# A nanobody against the helical surface of a DUF7683 protein

The surface that this nanobody covers is a largely helical patch on a DUF7683 domain-containing protein from Enterobacterales. It mixes hydrophobic and polar side chains and includes a methionine on an adjoining loop. All structures and binding effects described here are computed predictions, and none has been measured.

Target sequence: MISYSIEIFDKCSEELIKEIKIPNYQLDLVIEIMGFDTIEKESFIKGVGGFNVTKEQAVKLESLLMVEFHSEKYIIQIAGGEI

Starting nanobody: EVQLVESGGGLVQAGGSLRLSCAASGFSVKDYKIDWYRQAPGKQRVVVASIVIDDLTVYSNSVKGRFTISRDNAKNTVYLQMNSLKPEDTAVYYCAASIALEGDNIDEYWGQGTQVTVSS

In silico complex, binder last:
């Protein structure tokens, strides 16, 4: 089983500061916001690798998920991981 | 008292159209994020369309270009226009309304669902 998250890293320290779980029922819409091609989508679904989230994508994800996480101080990634 | 009521489901042949309605009472749909979920037999419930507070709409790839979510604030109702229906669109469709509260808290309300059956 794979859990999907938005991972928030501090730019300076590169430490993971916060992880926001993405509910499975919203995953298809998150994928659409990310604009993954076929290969990227397969990798993301299988929990392989991490993907950078642009500022534009982050704003849309904040609206969809009803959270605030975007800042110029952060590096934002999205990834799946086995748990 | 908060309530969401879905309607407009039914039996339709492939290629046909249906318009689902989600009538809200006890709150204004303009202030809420509205999602349409569907749950096909033997599958997990998934979001297929969302309209957020700024009228940004997002669709899953499976319905993009065929389904349109819209909002009528005067009637306090959200719609899902479903065109070019396929048998794989057969599911119970639910509307849900969400609003962000203080901190990380979210208030969420659900309808009871409406059945859509698409025959080949």
């Amino acid at each position: 089983m794979i859990s999907y998250s938005i991972e928030i890293f501090d730019k300076c320290s590169e430490e993971l500061i916060k992880e926001i779980k993405i509910p499975n029922y919203q995953l298809d819409l998150v994928i659409e916001i990310m604009g993954f091609d076929t290969i990227e989508k397969e990798s993301f679904i299988k929990g392989v690798g991490g993907f950078n989230v642009t500022k534009e994508q982050a704003v849309k994800l904040e609206s969809l998920l009803m959270v605030e996480f975007h800042s110029e101080k952060y590096i934002i990634q999205i990834a799946g991981g086995e748990i | 008292e908060v309530q969401l009521v879905e309607s407009g489901g039914g039996l339709v042949q492939a290629g046909g159209s249906l318009r689902l309605s989600c009538a809200a009472s006890g709150f204004s749909v303009k202030d809420y994020k509205i999602d349409w979920y569907r749950q096909a037999p033997g599958k997990q419930r998934v979001v297929v369309a969302s309209i957020v507070i700024d009228d940004l709409t997002v669709y899953s790839n499976s319905v993009k270009g065929r389904f349109t979510i819209s909002r009528d604030n005067a009637k306090n109702t959200v719609y899902l226009q479903m065109n070019s229906l396929k048998p794989e669109d057969t599911a119970v469709y639910y509307c849900a309304a969400s609003i962000a509260l203080e901190g990380d808290n979210i208030d969420e309300y659900w309808g009871q669902g409406t059945q859509v059956t698409v025959s080949s």

Residues are numbered sequentially along each chain, without an antibody numbering scheme. At the start, the nanobody's framework meets target Tyr25, Leu29 and Glu32. Of its three binding loops, CDR1 touches target Leu64 and Met66, CDR2 covers Leu29, Ile33, Lys60 and Ser63, and CDR3 also reaches Met66. Each variant is made from, and compared with, the best design so far, called the reference.

## CDR3 and CDR1 around target Met66

The first replacement, Ser98Leu, enlarges a small CDR3 residue that rests against target Met66. The variant is far less likely to bind, by the model. No reliable complex emerges, so the reason is a guess: leucine suits methionine chemically, but its branched shape may fit this space badly.

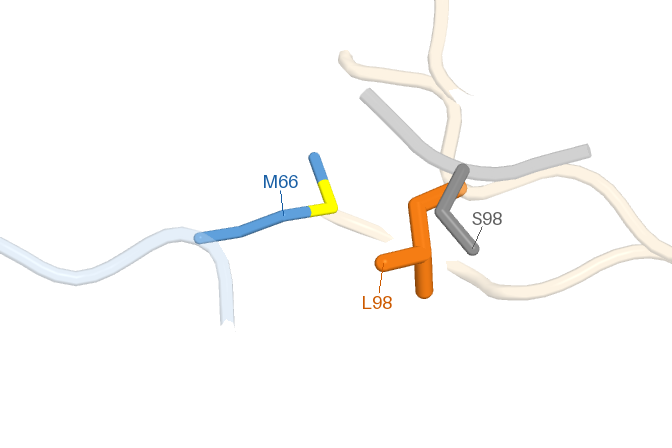
Ser98Leu is overlaid on the reference pose, with the old side chain in gray, the new one in orange and target Met66 in blue. These views use one predicted model apiece and draw its polar contacts as dashes; the text goes by what most predictions agree on, which may be fewer bonds.

Ser98Gly instead removes the side chain beside target Met66. This is also predicted to impair binding severely, and the nanobody has no dependable placement. Glycine may give up a useful contact or make the loop too flexible, and Ser98 stays.

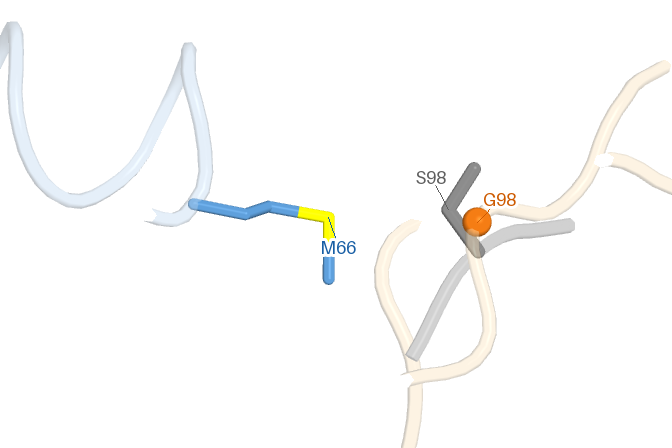
Ser98Gly is superimposed on the reference beside target Met66.

Asp35Tyr puts an aromatic ring in place of a CDR1 aspartate that has no consistent target contact. The result is a much poorer predicted binder, and it is set aside. There is no trustworthy complex to inspect, though the ring may crowd its neighbours.

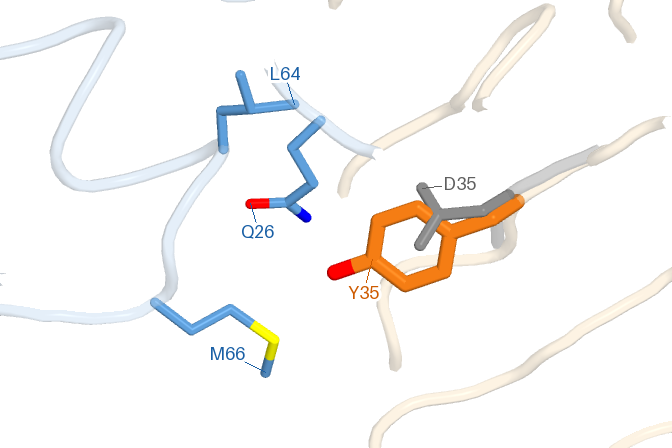
Asp35Tyr is overlaid on the reference near target Gln26, Leu64 and Met66.

## CDR2 and positions at the margins of the contact

Val52Thr swaps a methyl group for a hydroxyl where CDR2 lies against target Ser63. The variant is predicted to bind more tightly and becomes the reference. Thr52 keeps the same contact, and probably benefits from retaining valine's shape while offering a more polar surface to the serine.

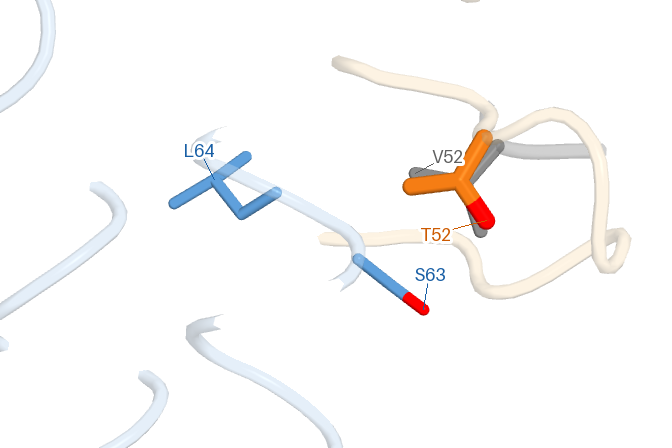
Val52Thr appears with target Ser63 and Leu64.

Glu102Pro introduces a rigid residue at a CDR3 position with no steady partner on the target. Predicted binding is about the same, so Glu102 stays. Proline finds no partner either, which suggests that this side chain matters little to the interface.

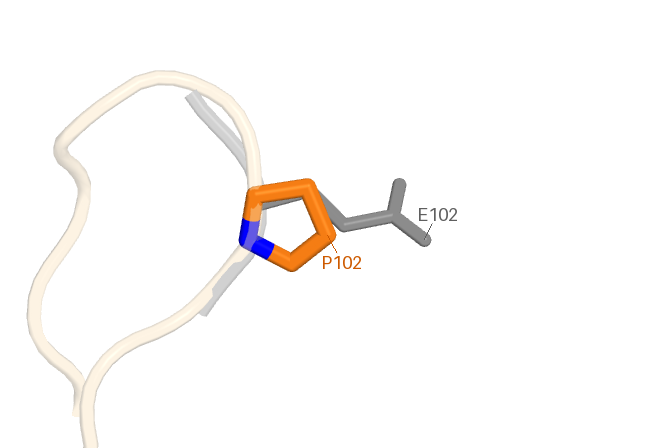
Glu102Pro is shown with no target residue near enough to draw.

Val58Arg places a long, charged side chain where CDR2 nestles against target Leu29 and Ile33. By the model, binding becomes far less likely, and valine is kept. The nanobody adopts a different pose, in which Arg58 forms a salt bridge with target Glu40. The original hydrophobic patch probably cannot accommodate the charge, and a new salt bridge need not mean a better design.

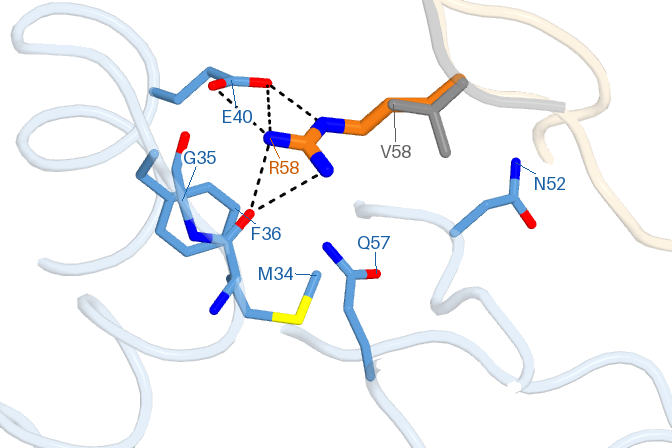
Val58Arg is shown with the old binder laid onto the new pose, near target residues including Met34, Phe36 and Glu40.

Asp35Leu returns to the CDR1 aspartate, which in this reference just grazes target Gln26. The variant is predicted to bind much more weakly and is dropped. It yields no convincing complex, but since leucine is much closer to aspartate in size than tyrosine is, the lost carboxylate may matter as well as bulk.

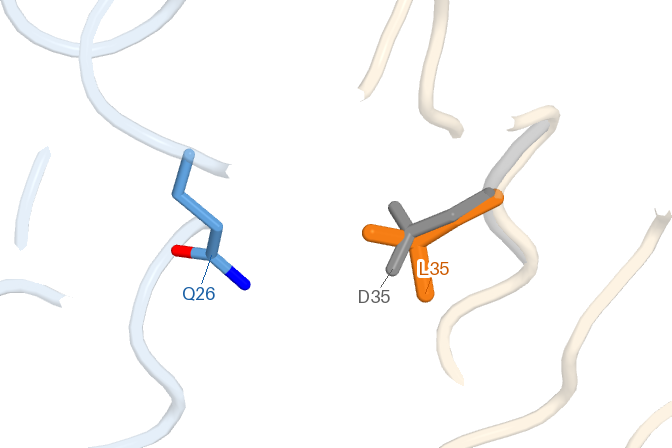
Asp35Leu is superimposed on the reference next to target Gln26.

Ser50Met lengthens a CDR2 residue that only brushes target Leu29 and Leu64. Predicted binding is greatly impaired, so serine remains. The model cannot place this variant with confidence. A light contact does not guarantee spare room, and methionine may simply be too large here.

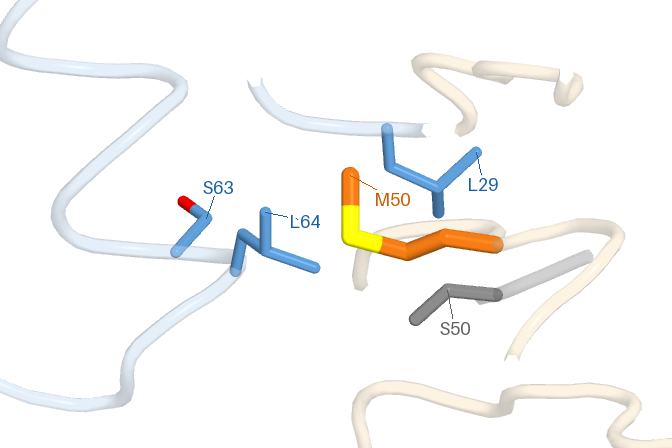
Ser50Met appears with target Leu29, Ser63 and Leu64.

## Along CDR3

Glu108Gln removes the charge from a CDR3 residue that makes no lasting target contact. This is a better predicted binder, and the reference now carries both Thr52 and Gln108. The glutamine makes no steady contact either, and binder Ile106 loses its contact with target Met66, so the contacts do not explain the gain.

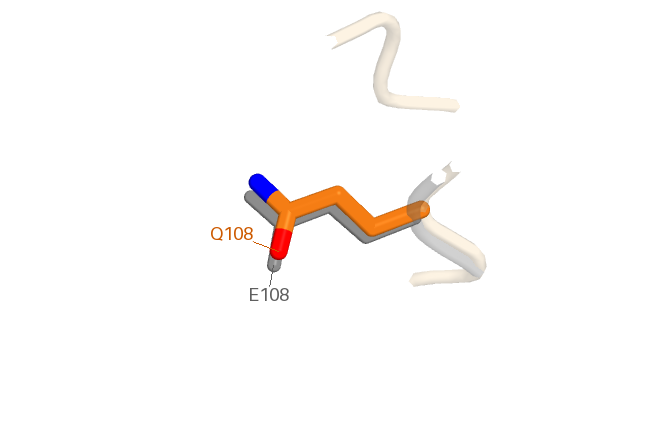
Glu108Gln is shown with no target residue within drawing range.

Ala100Lys extends a small CDR3 side chain that touches target Met66. The variant is about as likely to bind as the reference, by the model, and is not kept. Lys100 touches the same methionine, perhaps through its hydrocarbon stem while its charge stays in water.

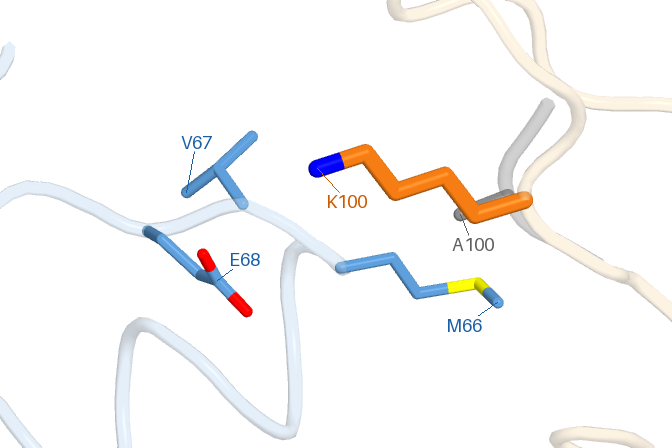
Ala100Lys appears beside target Met66, Val67 and Glu68.

Ser98Leu is now tried alongside Thr52 and Gln108, with the serine still resting on target Met66. Once more the variant is predicted to bind far more weakly, and it is discarded. No reliable pose appears, suggesting that the two retained replacements do nothing to accommodate leucine.

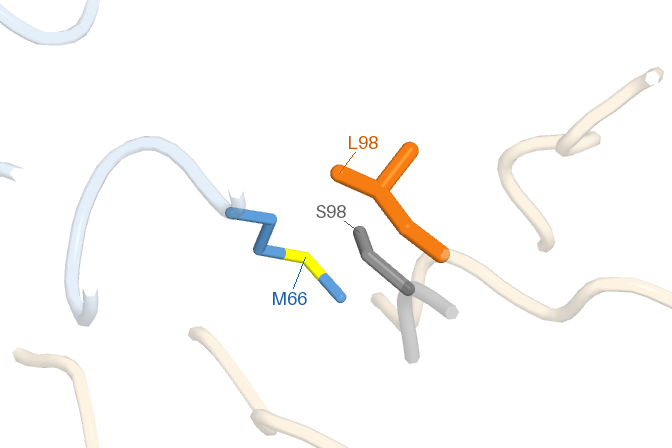
Ser98Leu is overlaid on the current reference beside target Met66.

Ser98Phe replaces that same serine, next to target Met66, with an aromatic residue. It is predicted to improve binding and joins Thr52 and Gln108 in the reference. Phe98 lies against both Tyr25 and Met66 of the target. Elsewhere, binder Lys33, Asp35 and Tyr37 gain hydrogen bonds to target Gln26, while binder Val47 loses its packing and its backbone hydrogen bond with target Tyr25.

Hydrophobicity alone cannot be the explanation, because leucine fares badly in the same background. A flat ring may span the two target residues as a branched chain cannot, letting the interface settle slightly differently.

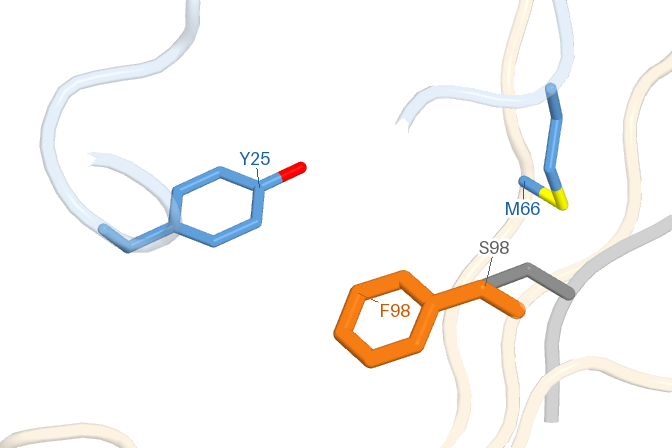
Ser98Phe appears with target Tyr25 and Met66.

Ala100Lys is repeated with Phe98 in place, and the alanine still contacts target Met66. Predicted binding is essentially unchanged, so Ala100 stays. The lysine keeps that contact and adds a hydrogen bond to the methionine's backbone. The cost of ordering a flexible side chain and displacing water may cancel the bond's value.

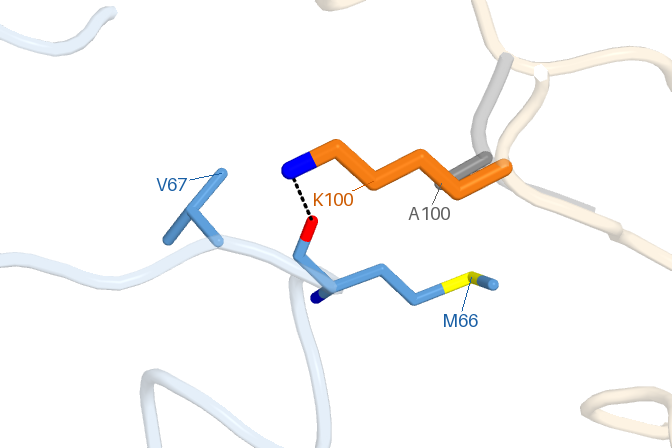
Ala100Lys is shown near target Met66 and Val67.

## CDR1 at target Gln26, and the CDR3 loop

Asp35His replaces the CDR1 aspartate that now hydrogen bonds to target Gln26. The model makes this variant far less likely to bind, and aspartate is retained. No clear binding arrangement emerges. Tyrosine, leucine and histidine all fare badly here, two of them before that bond appears, so a small acidic residue may also support the nanobody's own structure.

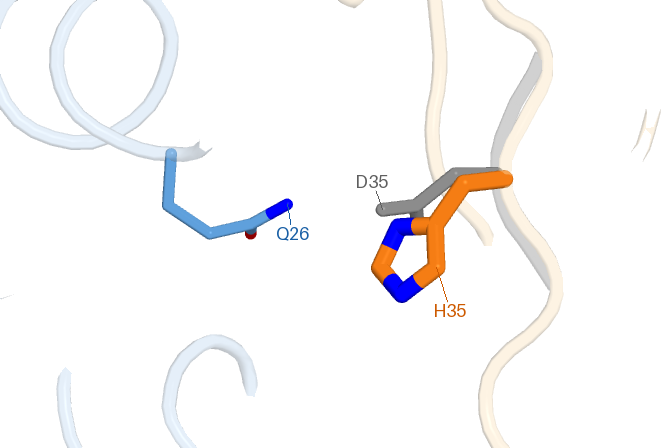
Asp35His is superimposed on the reference by target Gln26.

Asp104Gly strips the side chain from a CDR3 residue with no regular target contact. A much poorer predicted binder results, leaving the reference unchanged. The variant has no dependable pose, and the contacts offer no explanation. Aspartate may help hold the loop in a shape that glycine loosens.

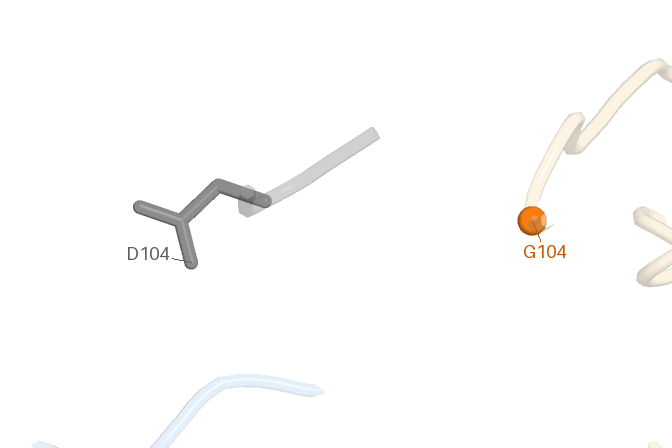
Asp104Gly is overlaid on the reference, with no target residue close enough to draw.

Ala100Val adds hydrophobic bulk where the alanine meets target Met66. It is predicted to bind about as tightly as the reference and is not carried forward. Val100 keeps the same contact, and together with the lysine variants this suggests a roomy position where extra size earns little.

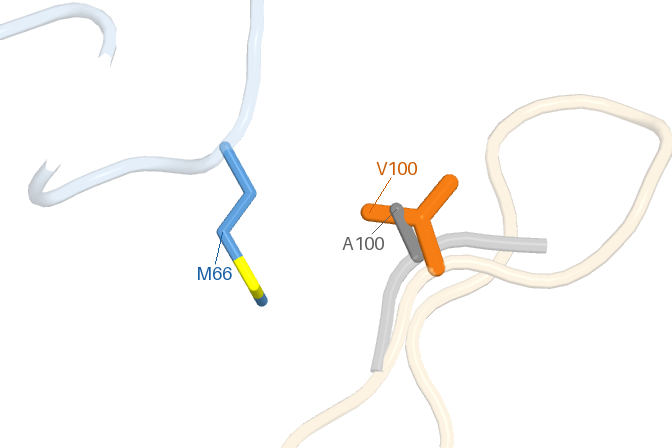
Ala100Val appears next to target Met66.

## The whole interface

The best design overall carries Val52Thr, Ser98Phe and Glu108Gln. It is a far better predicted binder than the starting nanobody, and its interface is modelled with confidence.

Final nanobody: EVQLVESGGGLVQAGGSLRLSCAASGFSVKDYKIDWYRQAPGKQRVVVASITIDDLTVYSNSVKGRFTISRDNAKNTVYLQMNSLKPEDTAVYYCAAFIALEGDNIDQYWGQGTQVTVSS

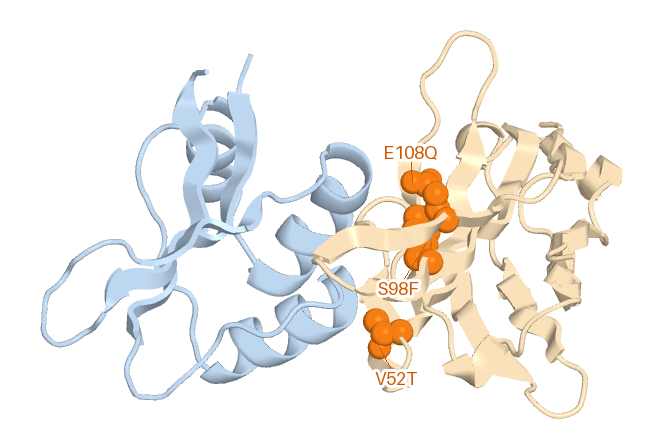
The final complex shows the target in pale blue and the binder in pale orange, with the side chains from Val52Thr, Ser98Phe and Glu108Gln as orange spheres.

The predictions favor a binder that covers the target's hydrophobic residues with side chains of matching shape. Phenylalanine at binder position 98 spans target Tyr25 and Met66. Binder Tyr37 also meets that tyrosine, while binder Lys33, Ala100 and Ile106, back in contact in the final model, gather around the methionine. Compact hydrophobic residues cover target Leu29: binder Val47 and Val58, the latter also reaching target Ile33.

Around this packing, the predictions favor matched polar partners. Binder Lys33, Asp35 and Tyr37 hydrogen bond to target Gln26, and in the final model binder Thr52 and Asp54 do the same with target Ser63. Target Glu32 takes a salt bridge from binder Lys64 and a backbone hydrogen bond from binder Asn61, while binder Leu56 rests on target Lys60. Many of these binder positions are never varied, so their roles rest on the modelled structure alone.

The choices to avoid in the binder, by the model, are leucine or glycine at 98, arginine at 58, methionine at 50 and larger, non-acidic residues at 35. Positions 100 and 102 tolerate the replacements tried without gaining from them. Residues without steady target contact also count, since the predictions favor aspartate over glycine at 104 and glutamine over glutamate at 108.